Scientist: The target is a DUF5004 domain-containing protein from a Saprospiraceae bacterium.

Target sequence: MLLSCEDDISIPDGALQEQIVDLQGSWKVQQVILNGQDVTPLFDFGDIKLTLQMDQGPSDFQIETGDAPFPILTSGTWKYDDPVYPQSISFLSAQNERSVLLAEAPISGNTTFKISFSLGCEDNTYTYIFEKE

Starting nanobody: QVQLVETGGGSVQAGDSLTLSCAASERLTSNYEMGWYRQVPGKEREPVAALLLFGGITNYADSVEGRFTISRDNAKNTMYLRMSSLKPEDTAVYYCAAISPASPSGEYDYWGQGTQVTVSS

Computed backbone of the complex, before any changes:
């Protein structure tokens, strides 16, 4: 009974391989939208710099905001909800975890990505659009 | 700690106007989202009006749009809800609330104790 030749099961050449979405880089806020209204001129949102690191997946992040409002103020680690088809990112710093939605499906190699969140009222959506430096 | 105190509630007749005030114990900057909620006993709190993040942008529940106006006086550190054309359906306890964007929970951090509004037909 020849059963254990499953070690001969090779991964076919050219087999589709799902890849972790790669958001590694330094990102600056380009635009802020509130309920469809561009509110970017209200603060120096370009002072917000988010550095995302990857080490076989999401690892460390650093955040600088200057005086511009942003929901994450302290550096730490980050993660996707699903590293292949992410819908959200969680930022973990000290004892806090903050999750934000990915407003559009991110694509590795793109120079922009978008996060969105609500505060106390779920009907009000804040979207931050990042551009890679 | 920020404390919020509502005043201005009371009993009025349908069609009357009433203004609620929400005084904050500390200066709240334009970086706070602030709002008014109301609750009828046995039901969940529902949103009424909000001053959105970045100041000056307002949002209203459909049931009160055109009748209620939210505003803020930074010199007095006070938010207002001016209610006109009141209906019996507006009877509720009204709460004010505030949250900064950096709140870890993403939910309102500060709530007042509430003020009763009663509208008789």
């Amino acid at each position: 009974m020849l059963l254990s030749c499953e070690d001969d099961i090779s991964i076919p050449d050219g087999a589709l391989q799902e890849q972790i979405v790669d958001l590694q880089g330094s990102w600056k806020v380009q635009q802020v939208i509130l309920n469809g209204q561009d509110v970017t001129p209200l603060f120096d949102f370009g002072d917000i710099k988010l550095t995302l690191q990857m080490d076989q997946g999401p690892s460390d992040f650093q955040i600088e905001t200057g005086d511009a409002p942003f929901p994450i103020l302290t550096s730490g680690t980050w993660k996707y909800d699903d590293p292949v088809y992410p819908q959200s990112i969680s930022f973990l710093s000290a004892q806090n975890e903050r999750s934000v939605l990915l407003a559009e499906a991110p694509i590795s190699g793109n120079t922009t990505f978008k996060i969105s969140f609500s505060l106390g009222c779920e009907d009000n959506t804040y979207t931050y659009i990042f551009e890679k430096e | 700690q920020v404390q919020l105190v509502e005043t201005g509630g009371g009993s009025v007749q349908a069609g009357d106007s009433l203004t609620l005030s929400c005084a904050a114990s500390e200066r709240l900057t334009s970086n706070y989202e602030m709002g008014w909620y109301r609750q009828v006993p046995g039901k969940e709190r529902e949103p009424v009006a909000a001053l959105l993040l970045f100041g000056g942008i307002t949002n209203y529940a459909d049931s009160v749009e055109g009748r209620f106006t939210i505003s803020r006086d930074n010199a007095k550190n006070t938010m207002y809800l001016r209610m006109s054309s009141l209906k019996p359906e507006d009877t509720a306890v009204y709460y004010c609330a505030a949250i900064s964007p950096a709140s870890p929970s993403g939910e309102y951090d500060y709530w007042g104790q509430g003020t009763q509004v009663t509208v008789s037909s």

Colleague: All the structures and binding outcomes we discuss come from computation, and none from measurement.

Scientist: The first round puts Leu53Pro into the binder's CDR2 loop. What happens?

Colleague: Predicted affinity decreases. Neither version has a reliable placement on the target, so contacts cannot tell us why. The starting sequence remains the working design.

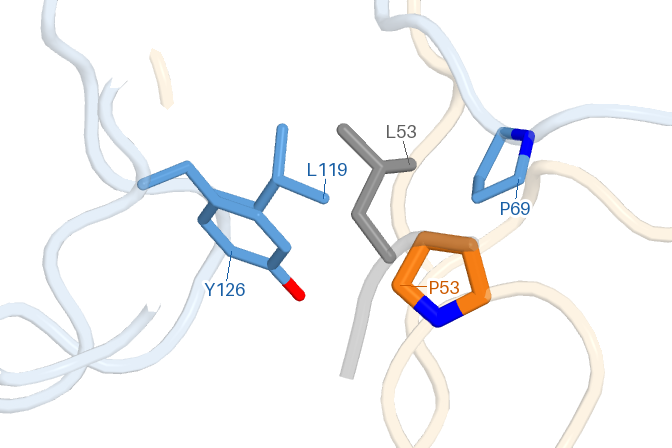
Leu53Pro near target Pro69, Leu119 and Tyr126, with the old binder overlaid on the new pose, the old side chain gray, the new one orange and target residues blue. Only one of the repeated predictions is pictured each time, with dashes for its possible hydrogen bonds; the description keeps to bonds found in a majority of the models.

Scientist: What about Ile57Met, in the same loop?

Colleague: Predicted binding is about the same, so Ile57 stays. Both side chains are hydrophobic and similar in size, but the poses are too uncertain to say what either touches.

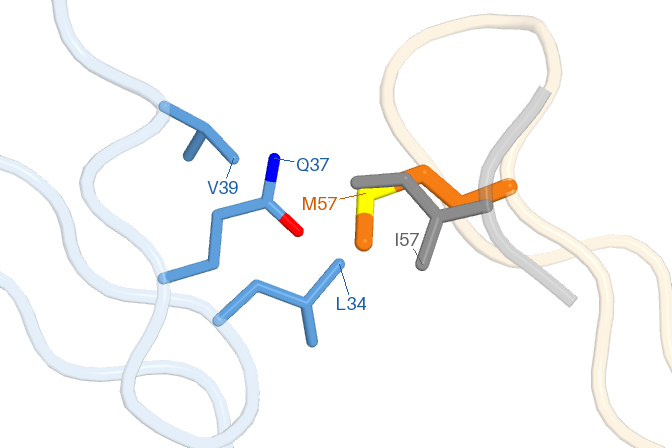
Ile57Met with target Leu34, Gln37 and Val39.

Scientist: And Asn31Gly, in CDR1?

Colleague: That is expected to be a weaker binder and is dropped. Glycine removes a polar side chain and loosens the backbone, though without a dependable pose the cause remains open.

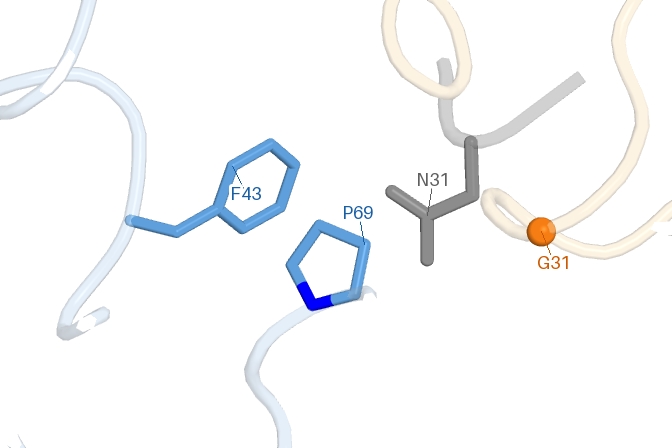
Asn31Gly with target Phe43 and Pro69.

Scientist: Back in CDR2, how does Leu53Thr fare?

Colleague: It is predicted to diminish binding, so Leu53 stays. Again the pose is unreliable. Since proline and threonine both fall short, this position may prefer leucine's longer hydrophobic side chain.

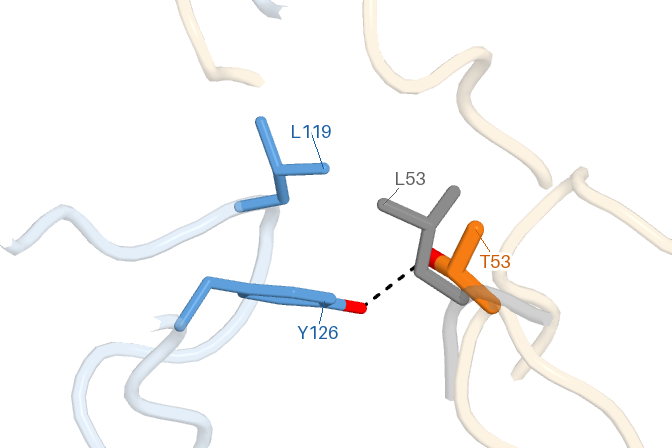
Leu53Thr with target Leu119 and Tyr126.

Scientist: Next door, Phe54Gly removes an aromatic ring. What does that do?

Colleague: Predicted affinity is essentially unchanged, and the working design keeps Phe54. With neither version convincingly placed, this says little about the ring's value in a settled interface.

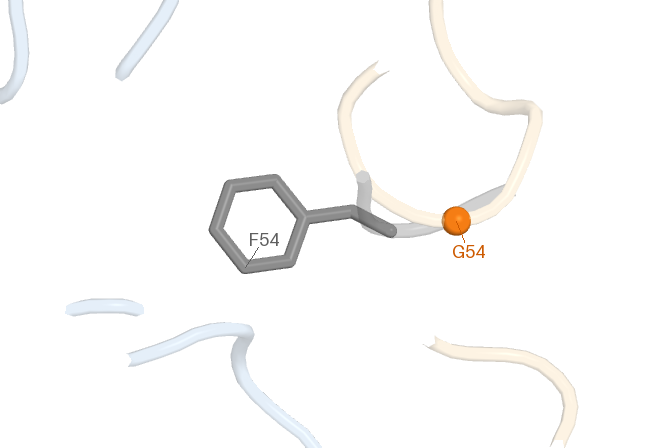
Phe54Gly with the old binder overlaid on the new pose and no target residue near enough to draw.

Scientist: What does Pro101Met do in CDR3?

Colleague: It is predicted to boost binding, and it joins the working design. A credible pose now appears, with Met101 lying against target Pro69, Phe70, Pro71, Phe117 and Tyr128, and its backbone hydrogen bonding to target Arg98. A flexible, nonpolar side chain plausibly suits this cluster of rings, and removing proline may also let the loop adjust.

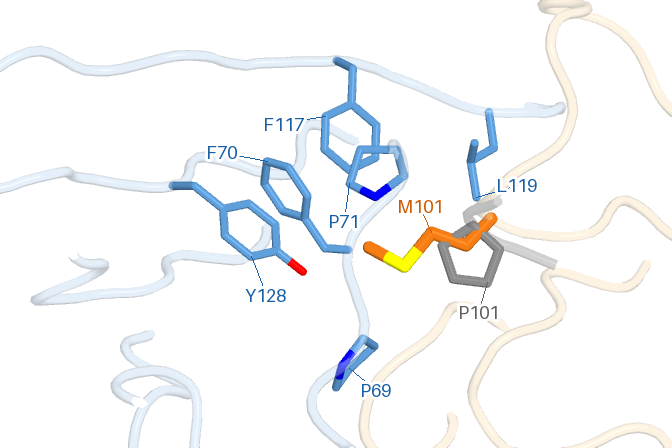
Pro101Met with target Pro69, Phe70, Pro71, Phe117, Leu119 and Tyr128.

Scientist: From there, Leu52Asp puts a charge into CDR2. What follows?

Colleague: Predicted binding holds level, so Leu52 stays. Leucine contacts target Leu34 and Asn124, while aspartate keeps only Leu34. Gains elsewhere may compensate: binder Glu33 hydrogen bonds to target Asn124, and binder Ala50 and Phe54 meet target Cys121 and Leu42, respectively.

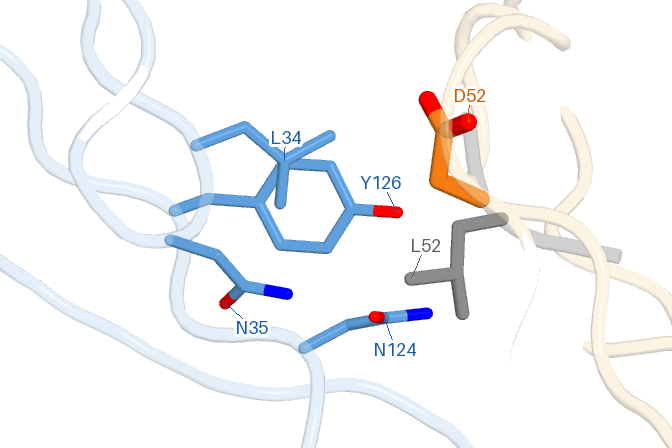
Leu52Asp with target Leu34, Asn35, Asn124 and Tyr126.

Scientist: How about Ser30Gly, in CDR1?

Colleague: It makes no appreciable difference to predicted affinity and is not kept. Serine only grazes target Phe43, and glycine has no lasting contact, which suggests a peripheral position.

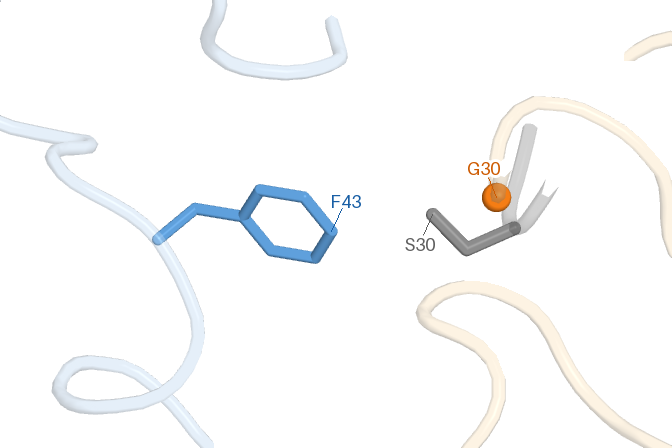
Ser30Gly with target Phe43.

Scientist: And Ser103Glu, in CDR3?

Colleague: It is expected to bind about equally well, so Ser103 stays. Serine brushes target Arg98, and glutamate only skims target Pro71, Ser93 and Arg98, with no salt bridge evident despite the opposite charges. In the binder framework, Tyr37 gains a hydrogen bond to the backbone of target Gly120, and Pro47 meets target Cys121, without net benefit.

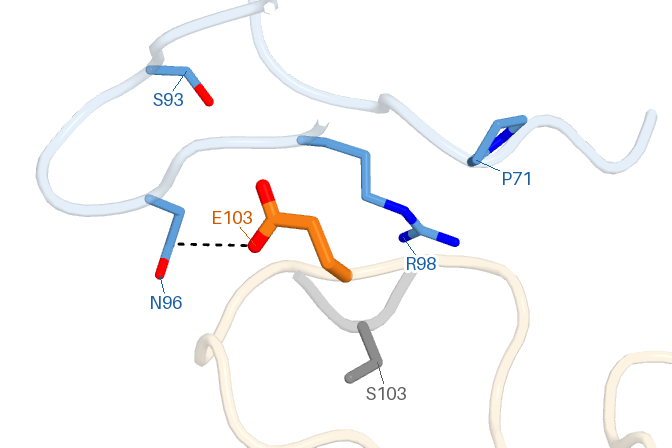
Ser103Glu with target Pro71, Ser93, Asn96 and Arg98.

Scientist: What comes of Ser100Gly, in that same loop?

Colleague: Predicted affinity decreases, and the mutation is set aside. Both residues make only faint contact with target Leu119, so contacts do not explain it. Perhaps glycine makes the backbone beside binder Met101 too mobile.

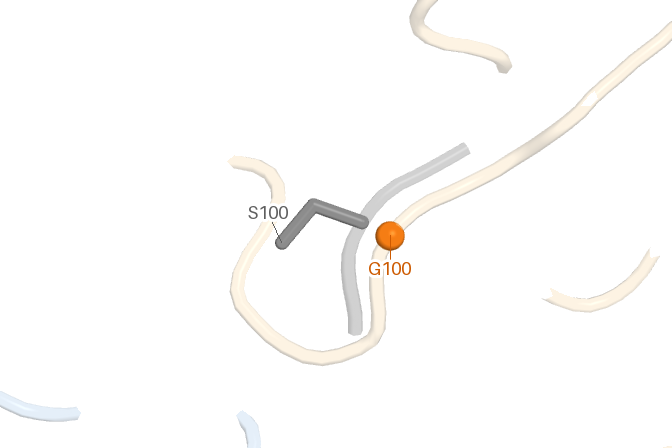
Ser100Gly, with no target residue near enough to draw.

Scientist: This round shortens a CDR2 side chain with Asn59Ser. Does it matter?

Colleague: Predicted binding is much the same, and Asn59 stays. Either residue hydrogen bonds to target Asn124, so a small polar group seems sufficient. Binder Tyr37 and Pro47 again pick up target Gly120 and Cys121, with no overall gain.

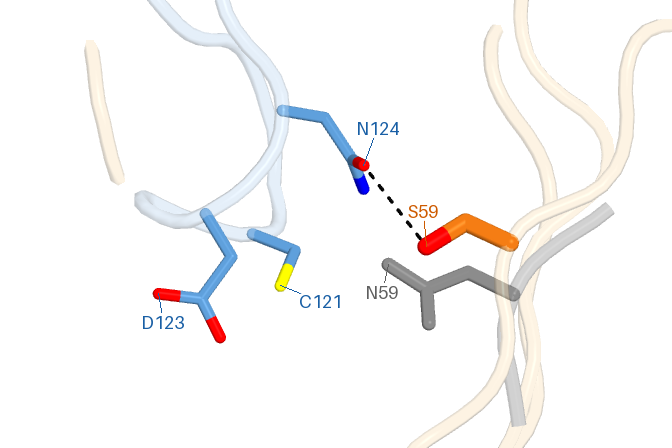
Asn59Ser with target Cys121, Asp123 and Asn124.

Scientist: What about Pro104Phe, in CDR3?

Colleague: That is expected to be a stronger binder and becomes the working design. Proline only skirts target Asn96, Glu97 and Arg98, whereas phenylalanine rests against target Pro71, Arg98, Phe117 and Leu119. Binder Glu33 gains packing with target Tyr126 but loses its hydrogen bond to the target Cys121 backbone. Binder Leu52 reaches target Asn35, and binder Phe54 trades target Val39 for Leu34. The benefit could come from the new ring, the removal of proline, or these adjustments.

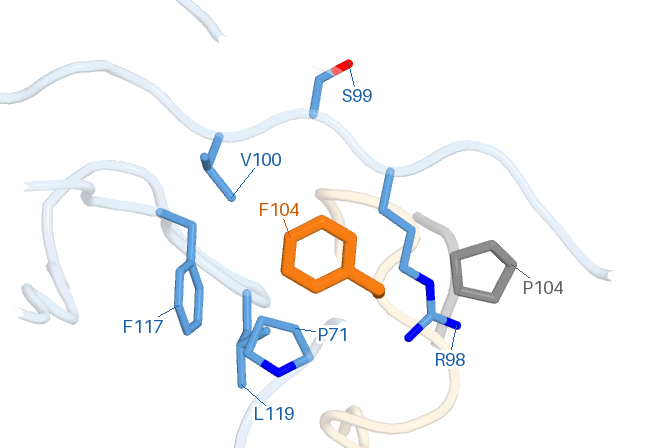
Pro104Phe with target Pro71, Arg98, Phe117 and Leu119, the old binder overlaid on the new pose.

Scientist: Glu33Met takes a charge out of CDR1. How does it compare?

Colleague: It is predicted to diminish binding, so Glu33 stays. Glutamate lies against target Leu119 and Tyr126, and hydrogen bonds to that tyrosine and the target Gly120 backbone. Methionine touches target Leu119 and Asn124 but makes neither bond, which probably accounts for some of the loss. The pose also shifts: binder Ser30 and Asn31 gain contacts, while binder Leu53 loses a backbone hydrogen bond to target Tyr126.

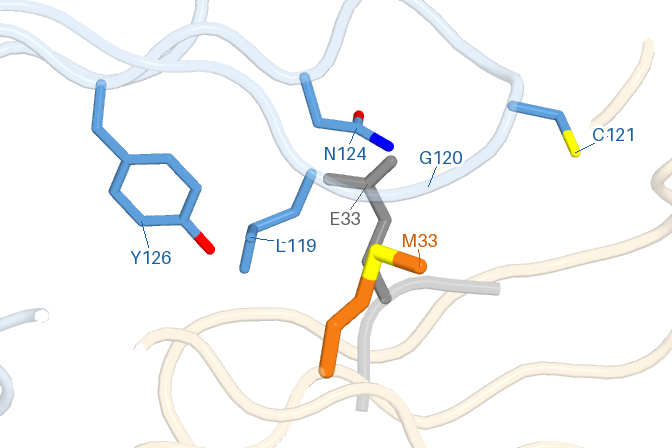
Glu33Met with target Leu119, Gly120, Cys121, Asn124 and Tyr126.

Scientist: And Leu52Phe, in CDR2?

Colleague: Predicted affinity decreases sharply, and leucine is retained. Phenylalanine still contacts target Leu34 and Asn124, but exchanges target Asn35 for Tyr126. Binder Glu33 loses its bond to target Gly120 and its packing against that tyrosine, and binder Leu53 loses its backbone bond to it. New contacts from binder Ser30, Asn31 and Ile99 do not make up the difference. Given the earlier tolerance of aspartate, the likely problem is bulk displacing the neighbors.

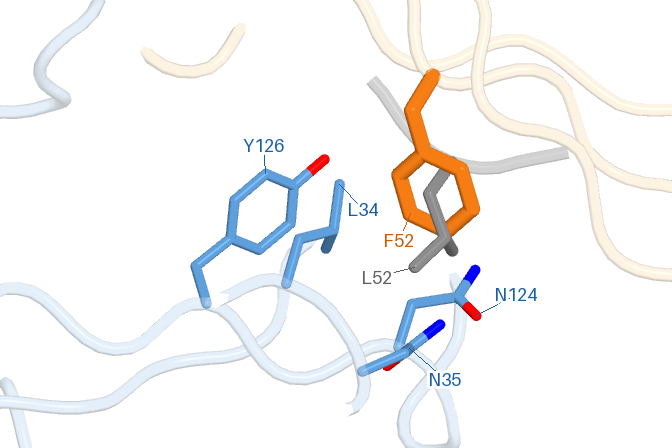
Leu52Phe with target Leu34, Asn35, Asn124 and Tyr126.

Scientist: Returning to CDR3, what does Phe104Gly do?

Colleague: Predicted affinity increases, and Gly104 enters the working design. The ring's packing against target Pro71, Arg98, Phe117 and Leu119 gives way to a glancing contact with Arg98, so local contacts do not explain the gain. Elsewhere, binder Phe54 leaves target Leu34 and gains target Val32, Val39 and Tyr128, while binder Glu33 and Leu52 give up some packing. Phenylalanine outdoes proline here and glycine outdoes phenylalanine, suggesting that backbone freedom helps the other loops settle.

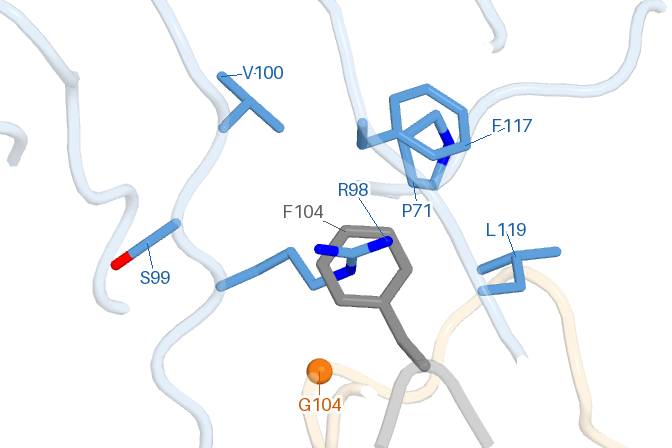
Phe104Gly with target Pro71, Arg98, Phe117 and Leu119.

Scientist: What about Ser103Gly, right beside it?

Colleague: That is expected to be a weaker binder, so serine remains. Both versions hydrogen bond through their backbone to target Arg98, leaving the result unexplained by contacts. Since glutamate is tolerated in an earlier round, the cost may be excess flexibility from adjacent glycines.

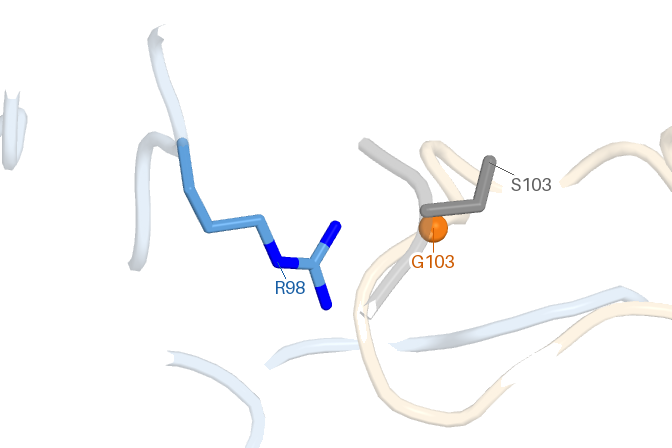
Ser103Gly with target Arg98.

Scientist: How does Leu53Pro, in CDR2, behave in the present working design?

Colleague: It is predicted to diminish binding greatly and is rejected. Leucine nestles against target Leu119 and Tyr126 and makes a backbone hydrogen bond to that tyrosine. Proline keeps only the tyrosine packing, and its lack of a backbone NH may explain the missing bond. Binder Phe54 also loses target Val32 and Tyr128, and binder Met101 loses its bond to target Arg98. Fresh contacts, including binder Met101 with target Leu119, do not compensate.

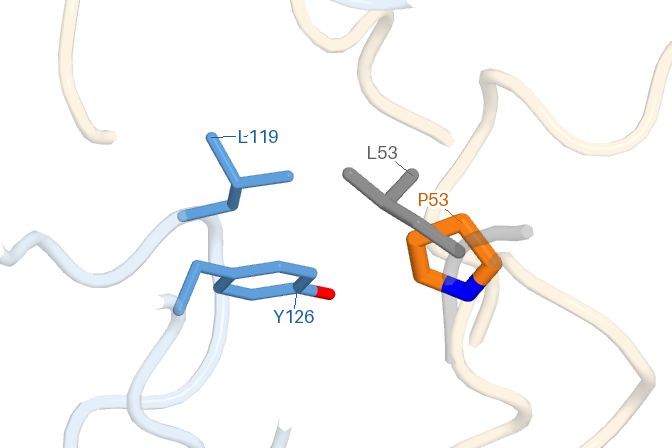
Leu53Pro with target Leu119 and Tyr126.

Scientist: Which design comes out best overall?

Colleague: The one carrying Pro101Met and Pro104Gly, the latter reached by way of phenylalanine. It is expected to be a far stronger binder than the start, although confidence in its modelled interface is only moderate.

Final sequence: QVQLVETGGGSVQAGDSLTLSCAASERLTSNYEMGWYRQVPGKEREPVAALLLFGGITNYADSVEGRFTISRDNAKNTMYLRMSSLKPEDTAVYYCAAISMASGSGEYDYWGQGTQVTVSS

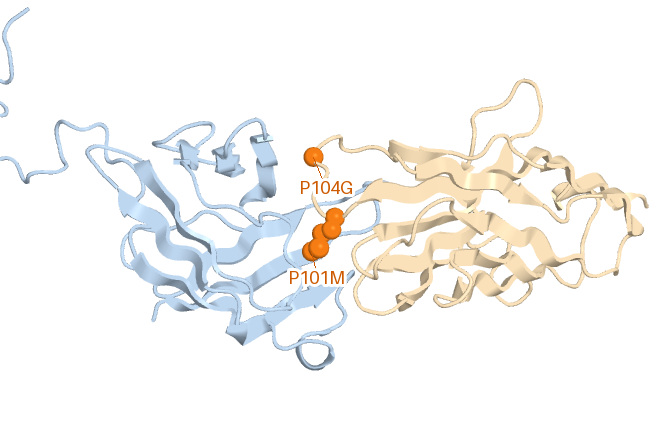
The whole final complex, with the target pale blue, the binder pale orange and the changes Pro101Met and Pro104Gly as orange spheres.

Scientist: So what does this target want from a binder?

Colleague: The predictions favor hydrophobic packing supported by hydrogen bonds. In CDR3, that means a flexible nonpolar residue like Met101 against target Pro69, Phe70, Pro71 and Tyr128, with the backbones of binder Met101 and Ser103 bonding to target Arg98. Binder Ile99 and Tyr108 cover target Leu119 and Gly120, though neither is varied here.

In CDR2, they favor Leu53 against target Leu119 and Tyr126. Binder Phe54 spreads its ring across target Val32, Val39, Phe43, Phe45, Pro69, Tyr126 and Tyr128, and binder Ile57 meets target Leu34 and Val39, but their importance rests on contacts alone, since neither is mutated once a pose emerges. For polar partners, the predictions favor binder Glu33 bonding to target Gly120 and Tyr126, and accept asparagine or serine at binder position 59 for target Asn124.

Within the binder, they argue against proline at 53, 101 or 104, threonine at 53, a bulky ring at 52 and methionine at 33. Glycine is favored at 104 but disfavored at 31, 100 and 103, so flexibility needs judging position by position.